Fitting a nanobody to a ChsH2 OB-fold domain

The site posed a mixed chemical problem: aromatic strands and proline-rich loops offered nonpolar surface, but among them lay charges and backbone groups that are costly to bury without a partner. The target was a ChsH2 C-terminal OB-fold domain-containing protein from the Terrabacteria group. All structures and binding outcomes here were computed, not measured.

Target sequence: MSRSAEENIIYEGRIRMPYTWAAGETSSYFLTQLRDHAKLWGTRCSACQMIFIPPRKNCPRCVTADTNWVELPSRGVLQTYTVINFSEPLLQPSEPPYIYGIVKLDGADTGLTHFLGEVDPEKLRTGMRMEAVFKKKEERCGRITDLLYFRPEGGSGL

Starting nanobody: QVQLVESGGGVVQPGRSLRLSCAASGSTFSILSMGWYRQAPGKQRELVASIGNLVIKTNYADSVKGRFTISRDNSKNTMYLQMNSLKPEDTAVYYCYALYYDLDDDGEVDFYDYWGQGTQVTVSS

Numbering is sequential along each chain, without an antibody scheme.

The binder bearing G52E+D110S was predicted to engage the target less tightly than the starting design. In the binder, Gly52 of CDR2 had grazed target Pro96, and Asp110 of CDR3 had formed a salt bridge with target Arg14. The candidate could not be placed reliably, so crowding and the lost charge both remained possible causes.

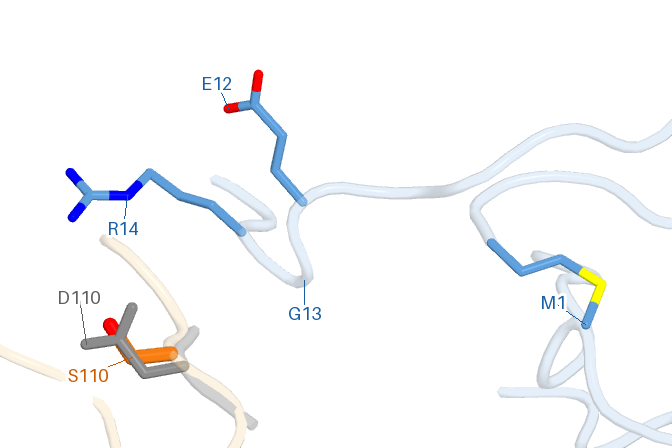
D110S near target Glu12, Gly13 and Arg14, with the old side chain gray, the new one orange and target residues blue. In every panel, a dashed line is a polar contact in that particular model; the text counts only contacts that most of the models share.

Y112A, in CDR3, was a probable impairment. The tyrosine had rested against target Ile9, and the alanine variant found no dependable pose, suggesting that a methyl group could not replace the ring.

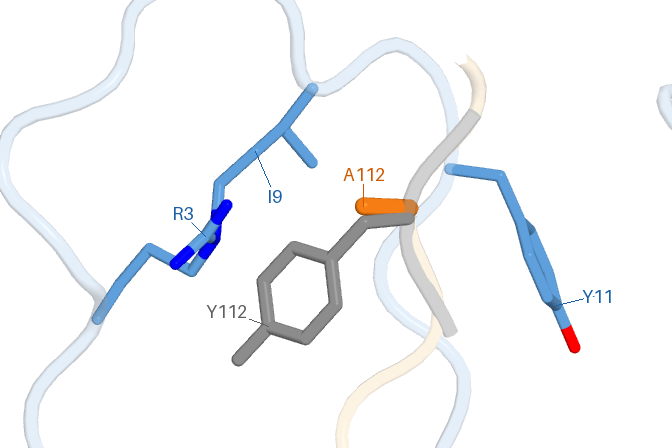
Y112A laid onto the earlier pose, near target Arg3, Ile9 and Tyr11.

The modelled interaction of the S33V+L103Y variant lost much strength against the running best. Binder Ser33, in CDR1, had hydrogen-bonded to target Glu95 and touched Pro96, while binder Leu103, in CDR3, had nestled among target Met17, Tyr19, Ile144 and Thr145. With the new pose uncertain, neither edit could be singled out.

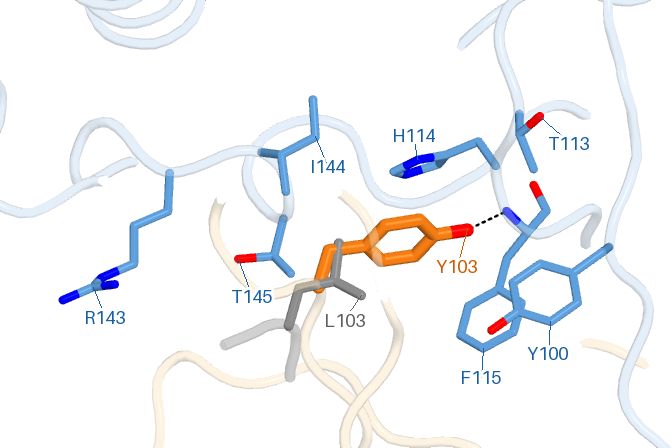
L103Y with target His114, Phe115, Ile144 and Thr145.

Predicted binding after D113K was far better, and this candidate became the running best. The CDR3 aspartate had only skimmed target Asn8 through Tyr11. Lysine formed a salt bridge with target Glu95, lay against Glu12 and made a main-chain hydrogen bond with Ile10. Binder Ser33 lost its bond to Glu95, while binder Ser50 gained one to the target's Ser94 backbone. Reversing the charge probably suited these acidic neighbours.

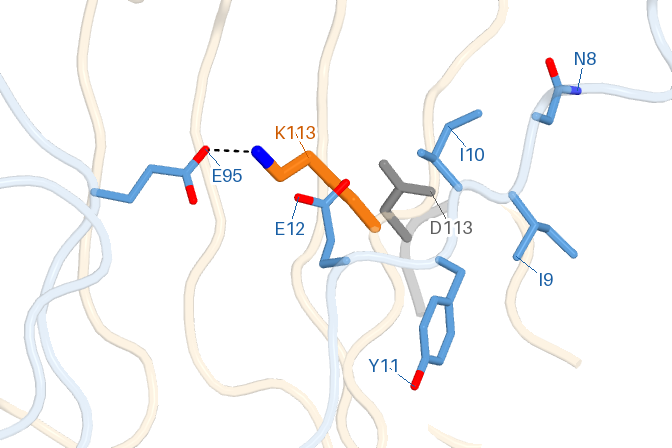
D113K with target Ile10, Glu12 and Glu95.

It seemed from the prediction that Y101K+Y112G left affinity lower. In CDR3, Tyr101 had contacted target Phe115, and Tyr112 target Ile9 and Tyr11. The pose shifted: lysine bonded to the backbone of target Pro89, Leu90 and Gln92, and glycine made no lasting contact. The new polar bonds apparently did not repay the lost aromatic packing.

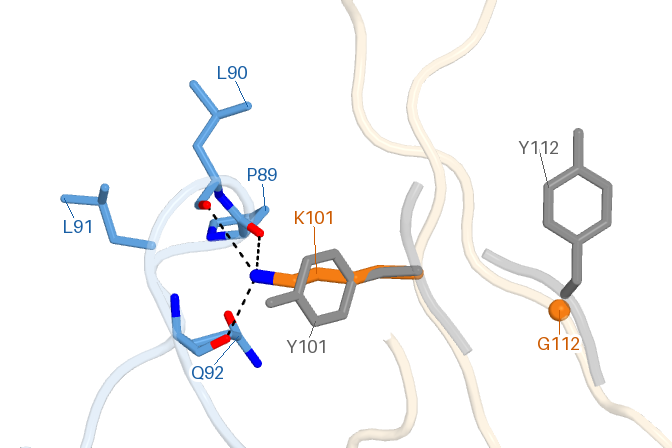
Y101K+Y112G, the old binder laid onto the new pose, near target Pro89, Leu90 and Gln92.

The binder bearing S30I+L103W was predicted to hold the target more tightly, and both edits were carried forward. In CDR1, Ser30 had lacked a steady partner, whereas isoleucine reached target Thr145. Tryptophan kept the leucine's neighbours, added target His114 and Phe115, and bonded through its backbone to Arg143. Broader nonpolar coverage plausibly helped, though the credit could not be divided.

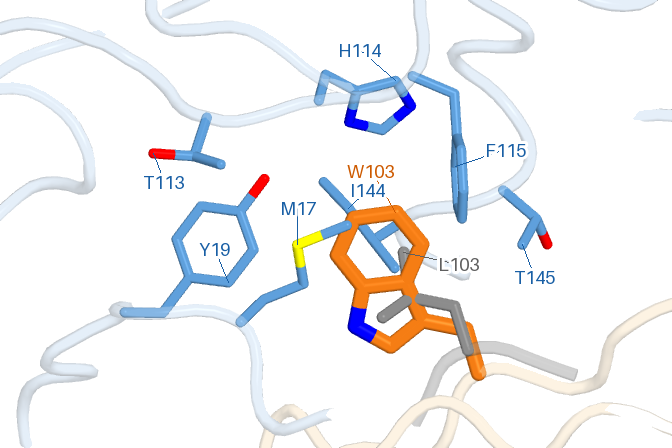
L103W among target Met17, Tyr19, His114, Phe115, Ile144 and Thr145.

Y112N was a probable impairment, and a large one. Tyrosine had covered target Ile9 and Tyr11, and with asparagine the complex no longer settled convincingly. A short amide was presumably a poor match for that greasy pair.

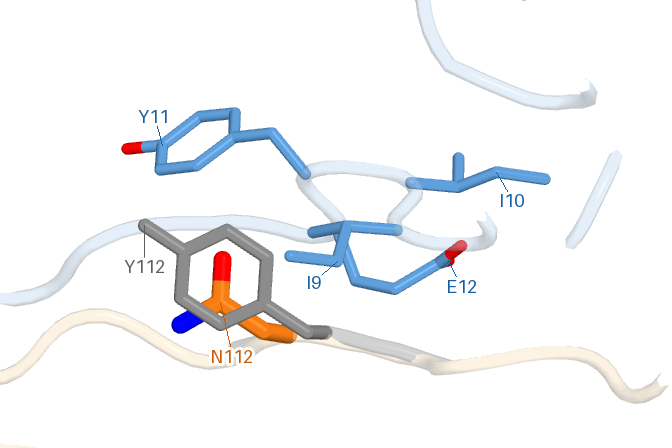
Y112N beside target Ile9, Ile10, Tyr11 and Glu12.

The computed interaction of the S33Y+V55M variant weakened sharply. Binder Tyr33 still touched target Pro96, but in CDR2 methionine merely brushed target Glu118 and Val119, abandoning the valine's seat on Pro97, Ile99 and Pro121. Binder Tyr37, Leu47 and Ser50 also lost contacts with target Ser94 and Glu95. Despite gains elsewhere, the added bulk may have pried this side open.

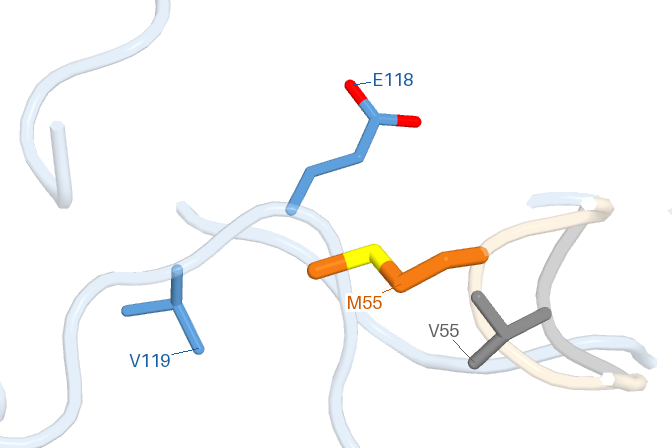
V55M, the old binder laid onto the new pose, near target Glu118 and Val119.

Predicted binding after S33A+G52V+V109L was far worse than that of the running best. Binder Ser33 and Gly52 had flanked target Pro96, while Val109 of CDR3 had paired backbones with target Ile15 and touched Met17 and Phe115. No trustworthy arrangement emerged to show which edit mattered.

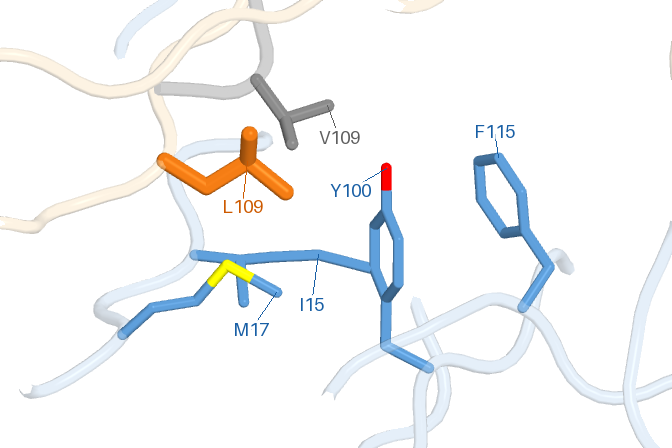
V109L with target Ile15, Met17, Tyr100 and Phe115.

F111A+Y114L appeared to leave modelled affinity much lower. In CDR3, Phe111 had lain against target Gly13, Ile15, Tyr98 and Phe115, with main-chain bonds to Glu12 and Gly13, and Tyr114 had met target Asn8 and Ile9. The candidate's placement was unresolved, but removing both rings plausibly cost too much buried surface.

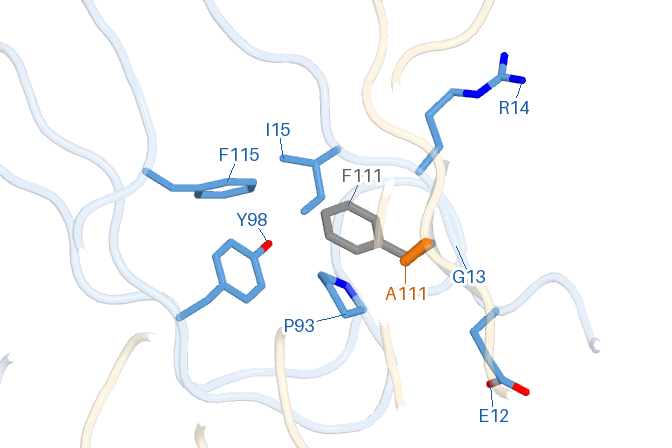
F111A with target Gly13, Ile15, Tyr98 and Phe115.

The binder bearing L54F+Y101I+Y112R was expected to engage less tightly than the running best. In CDR2, Phe54 kept its main-chain bond to target Glu118 and its contact with Tyr149, trading Gly117 for Phe115. Binder Ile101 retained target Phe115 but lost Thr145, and binder Arg112 still lay on target Ile9 and Tyr11. Binder Glu108 let go of target Arg14 and Arg16, but with gains elsewhere, the contacts offered no clear explanation.

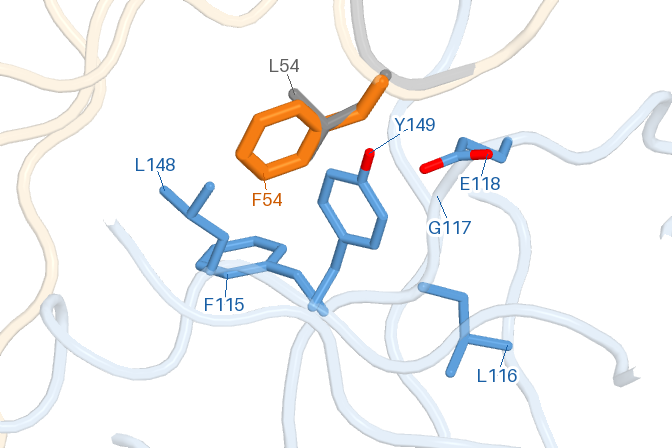
L54F with target Phe115, Gly117, Glu118 and Tyr149.

Y97F+F111L+Y114F, all in CDR3, was a probable wash and was not kept. Binder Phe97 stayed against target Glu95, and binder Phe114 added target Ala5 to Asn8 and Ile9. Binder Leu111 preserved the main-chain bonds and the contacts with target Ile15 and Tyr98, exchanging Phe115 for Arg14. In this combination, a sizeable aliphatic group seemed an adequate substitute for the ring.

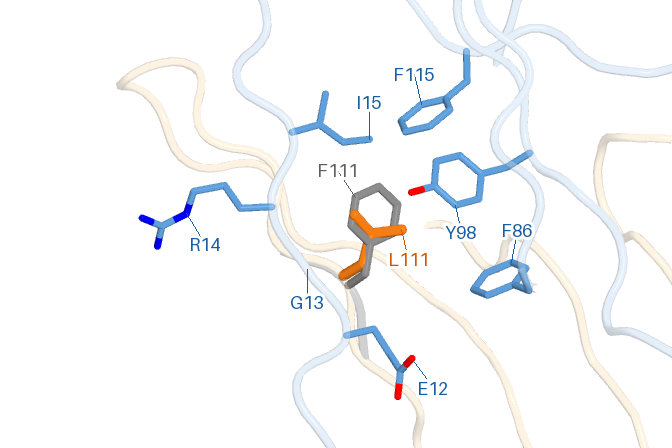
F111L with target Arg14, Ile15, Tyr98 and Phe115.

The predicted interaction of the G52S+N59R variant lost a great deal of strength. In CDR2, serine pressed on target Pro96, which glycine had scarcely reached, and arginine lay on target Pro93, giving up the asparagine's hydrogen bond to the Ser94 backbone. Binder Ser50 lost its bond there too, suggesting that the loop's close polar fit had been disturbed.

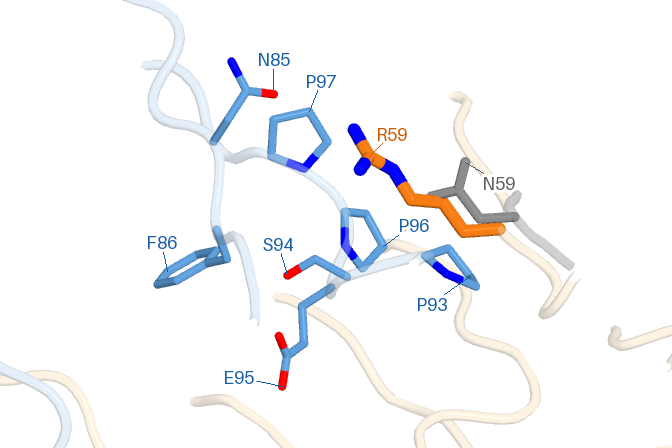
N59R beside target Pro93, Ser94, Glu95 and Pro96.

Computed binding after F29G+I31L+I51M was better, and these edits were carried forward. In CDR1, Phe29 had had no steady partner, but Gly29 bonded through its backbone to target Lys135, as did neighbouring Thr28, which also reached target Thr145. Binder position 31 stayed free of stable contacts, and position 51 still only grazed target Pro96. Binder Asp102 lost its salt bridge to target Arg143. Glycine may have let CDR1 approach more closely, though it was never tested alone.

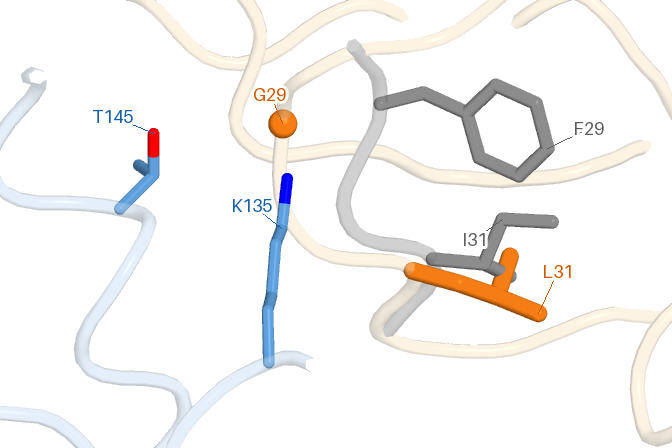
F29G and I31L, the old binder laid onto the new pose, near target Lys135 and Thr145.

It seemed that G52D left predicted affinity far lower. Aspartate bore on target Pro96 and the pose shifted, with binder Leu32 losing target Phe115 and binder Tyr37 losing its bond to target Glu95. This lone edit suggested little room beside the proline, consistent with the poorer showing of every candidate that replaced Gly52.

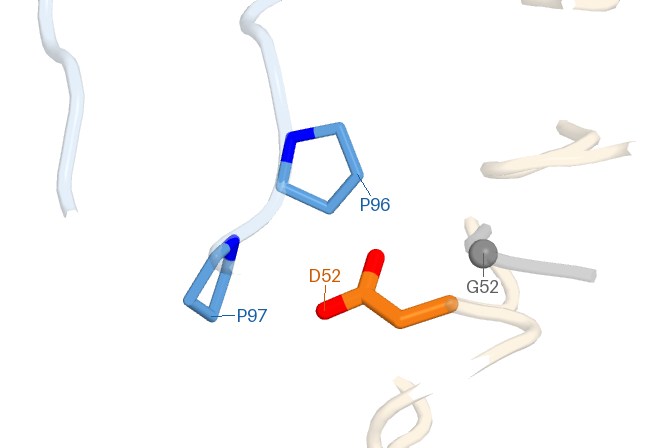
G52D beside target Pro96 and Pro97.

The overall best carried F29G+S30I+I31L+I51M+L103W+D113K. It was predicted to bind far better than the start, with a confidently modelled interface.

Final nanobody: QVQLVESGGGVVQPGRSLRLSCAASGSTGILLSMGWYRQAPGKQRELVASMGNLVIKTNYADSVKGRFTISRDNSKNTMYLQMNSLKPEDTAVYYCYALYYDWDDDGEVDFYKYWGQGTQVTVSS

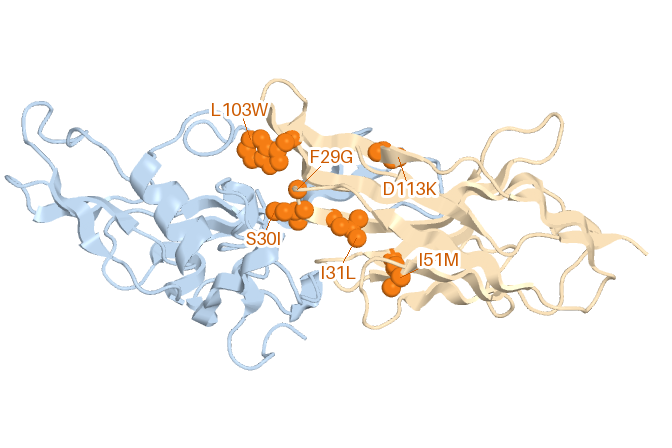
The final complex, target pale blue and binder pale orange, with side chains that differ from the start as orange spheres.

The predictions favored nonpolar coverage of target Tyr98, Phe115 and the Ile144 and Thr145 patch, supplied by binder Ile30, Leu32, Tyr101, Trp103 and a large hydrophobe at 111. In CDR2, they favored keeping Leu54, Val55 and Ile56, which combined packing with main-chain bonds to target Glu118 and Val119. The target's loop around Glu95 was best met by lysine at binder position 113, the clearest single gain, and by compact polar Ser50 and Asn59 bonding to target Ser94. Glycine at binder position 29 accompanied backbone bonding to target Lys135.

They disfavored any side chain tried at binder position 52 and any replacement tried for Tyr112, even though that tyrosine was not among the final model's contacts. Candidates altering binder Ser33 also fared badly, but always alongside other edits, so keeping it is the less certain advice.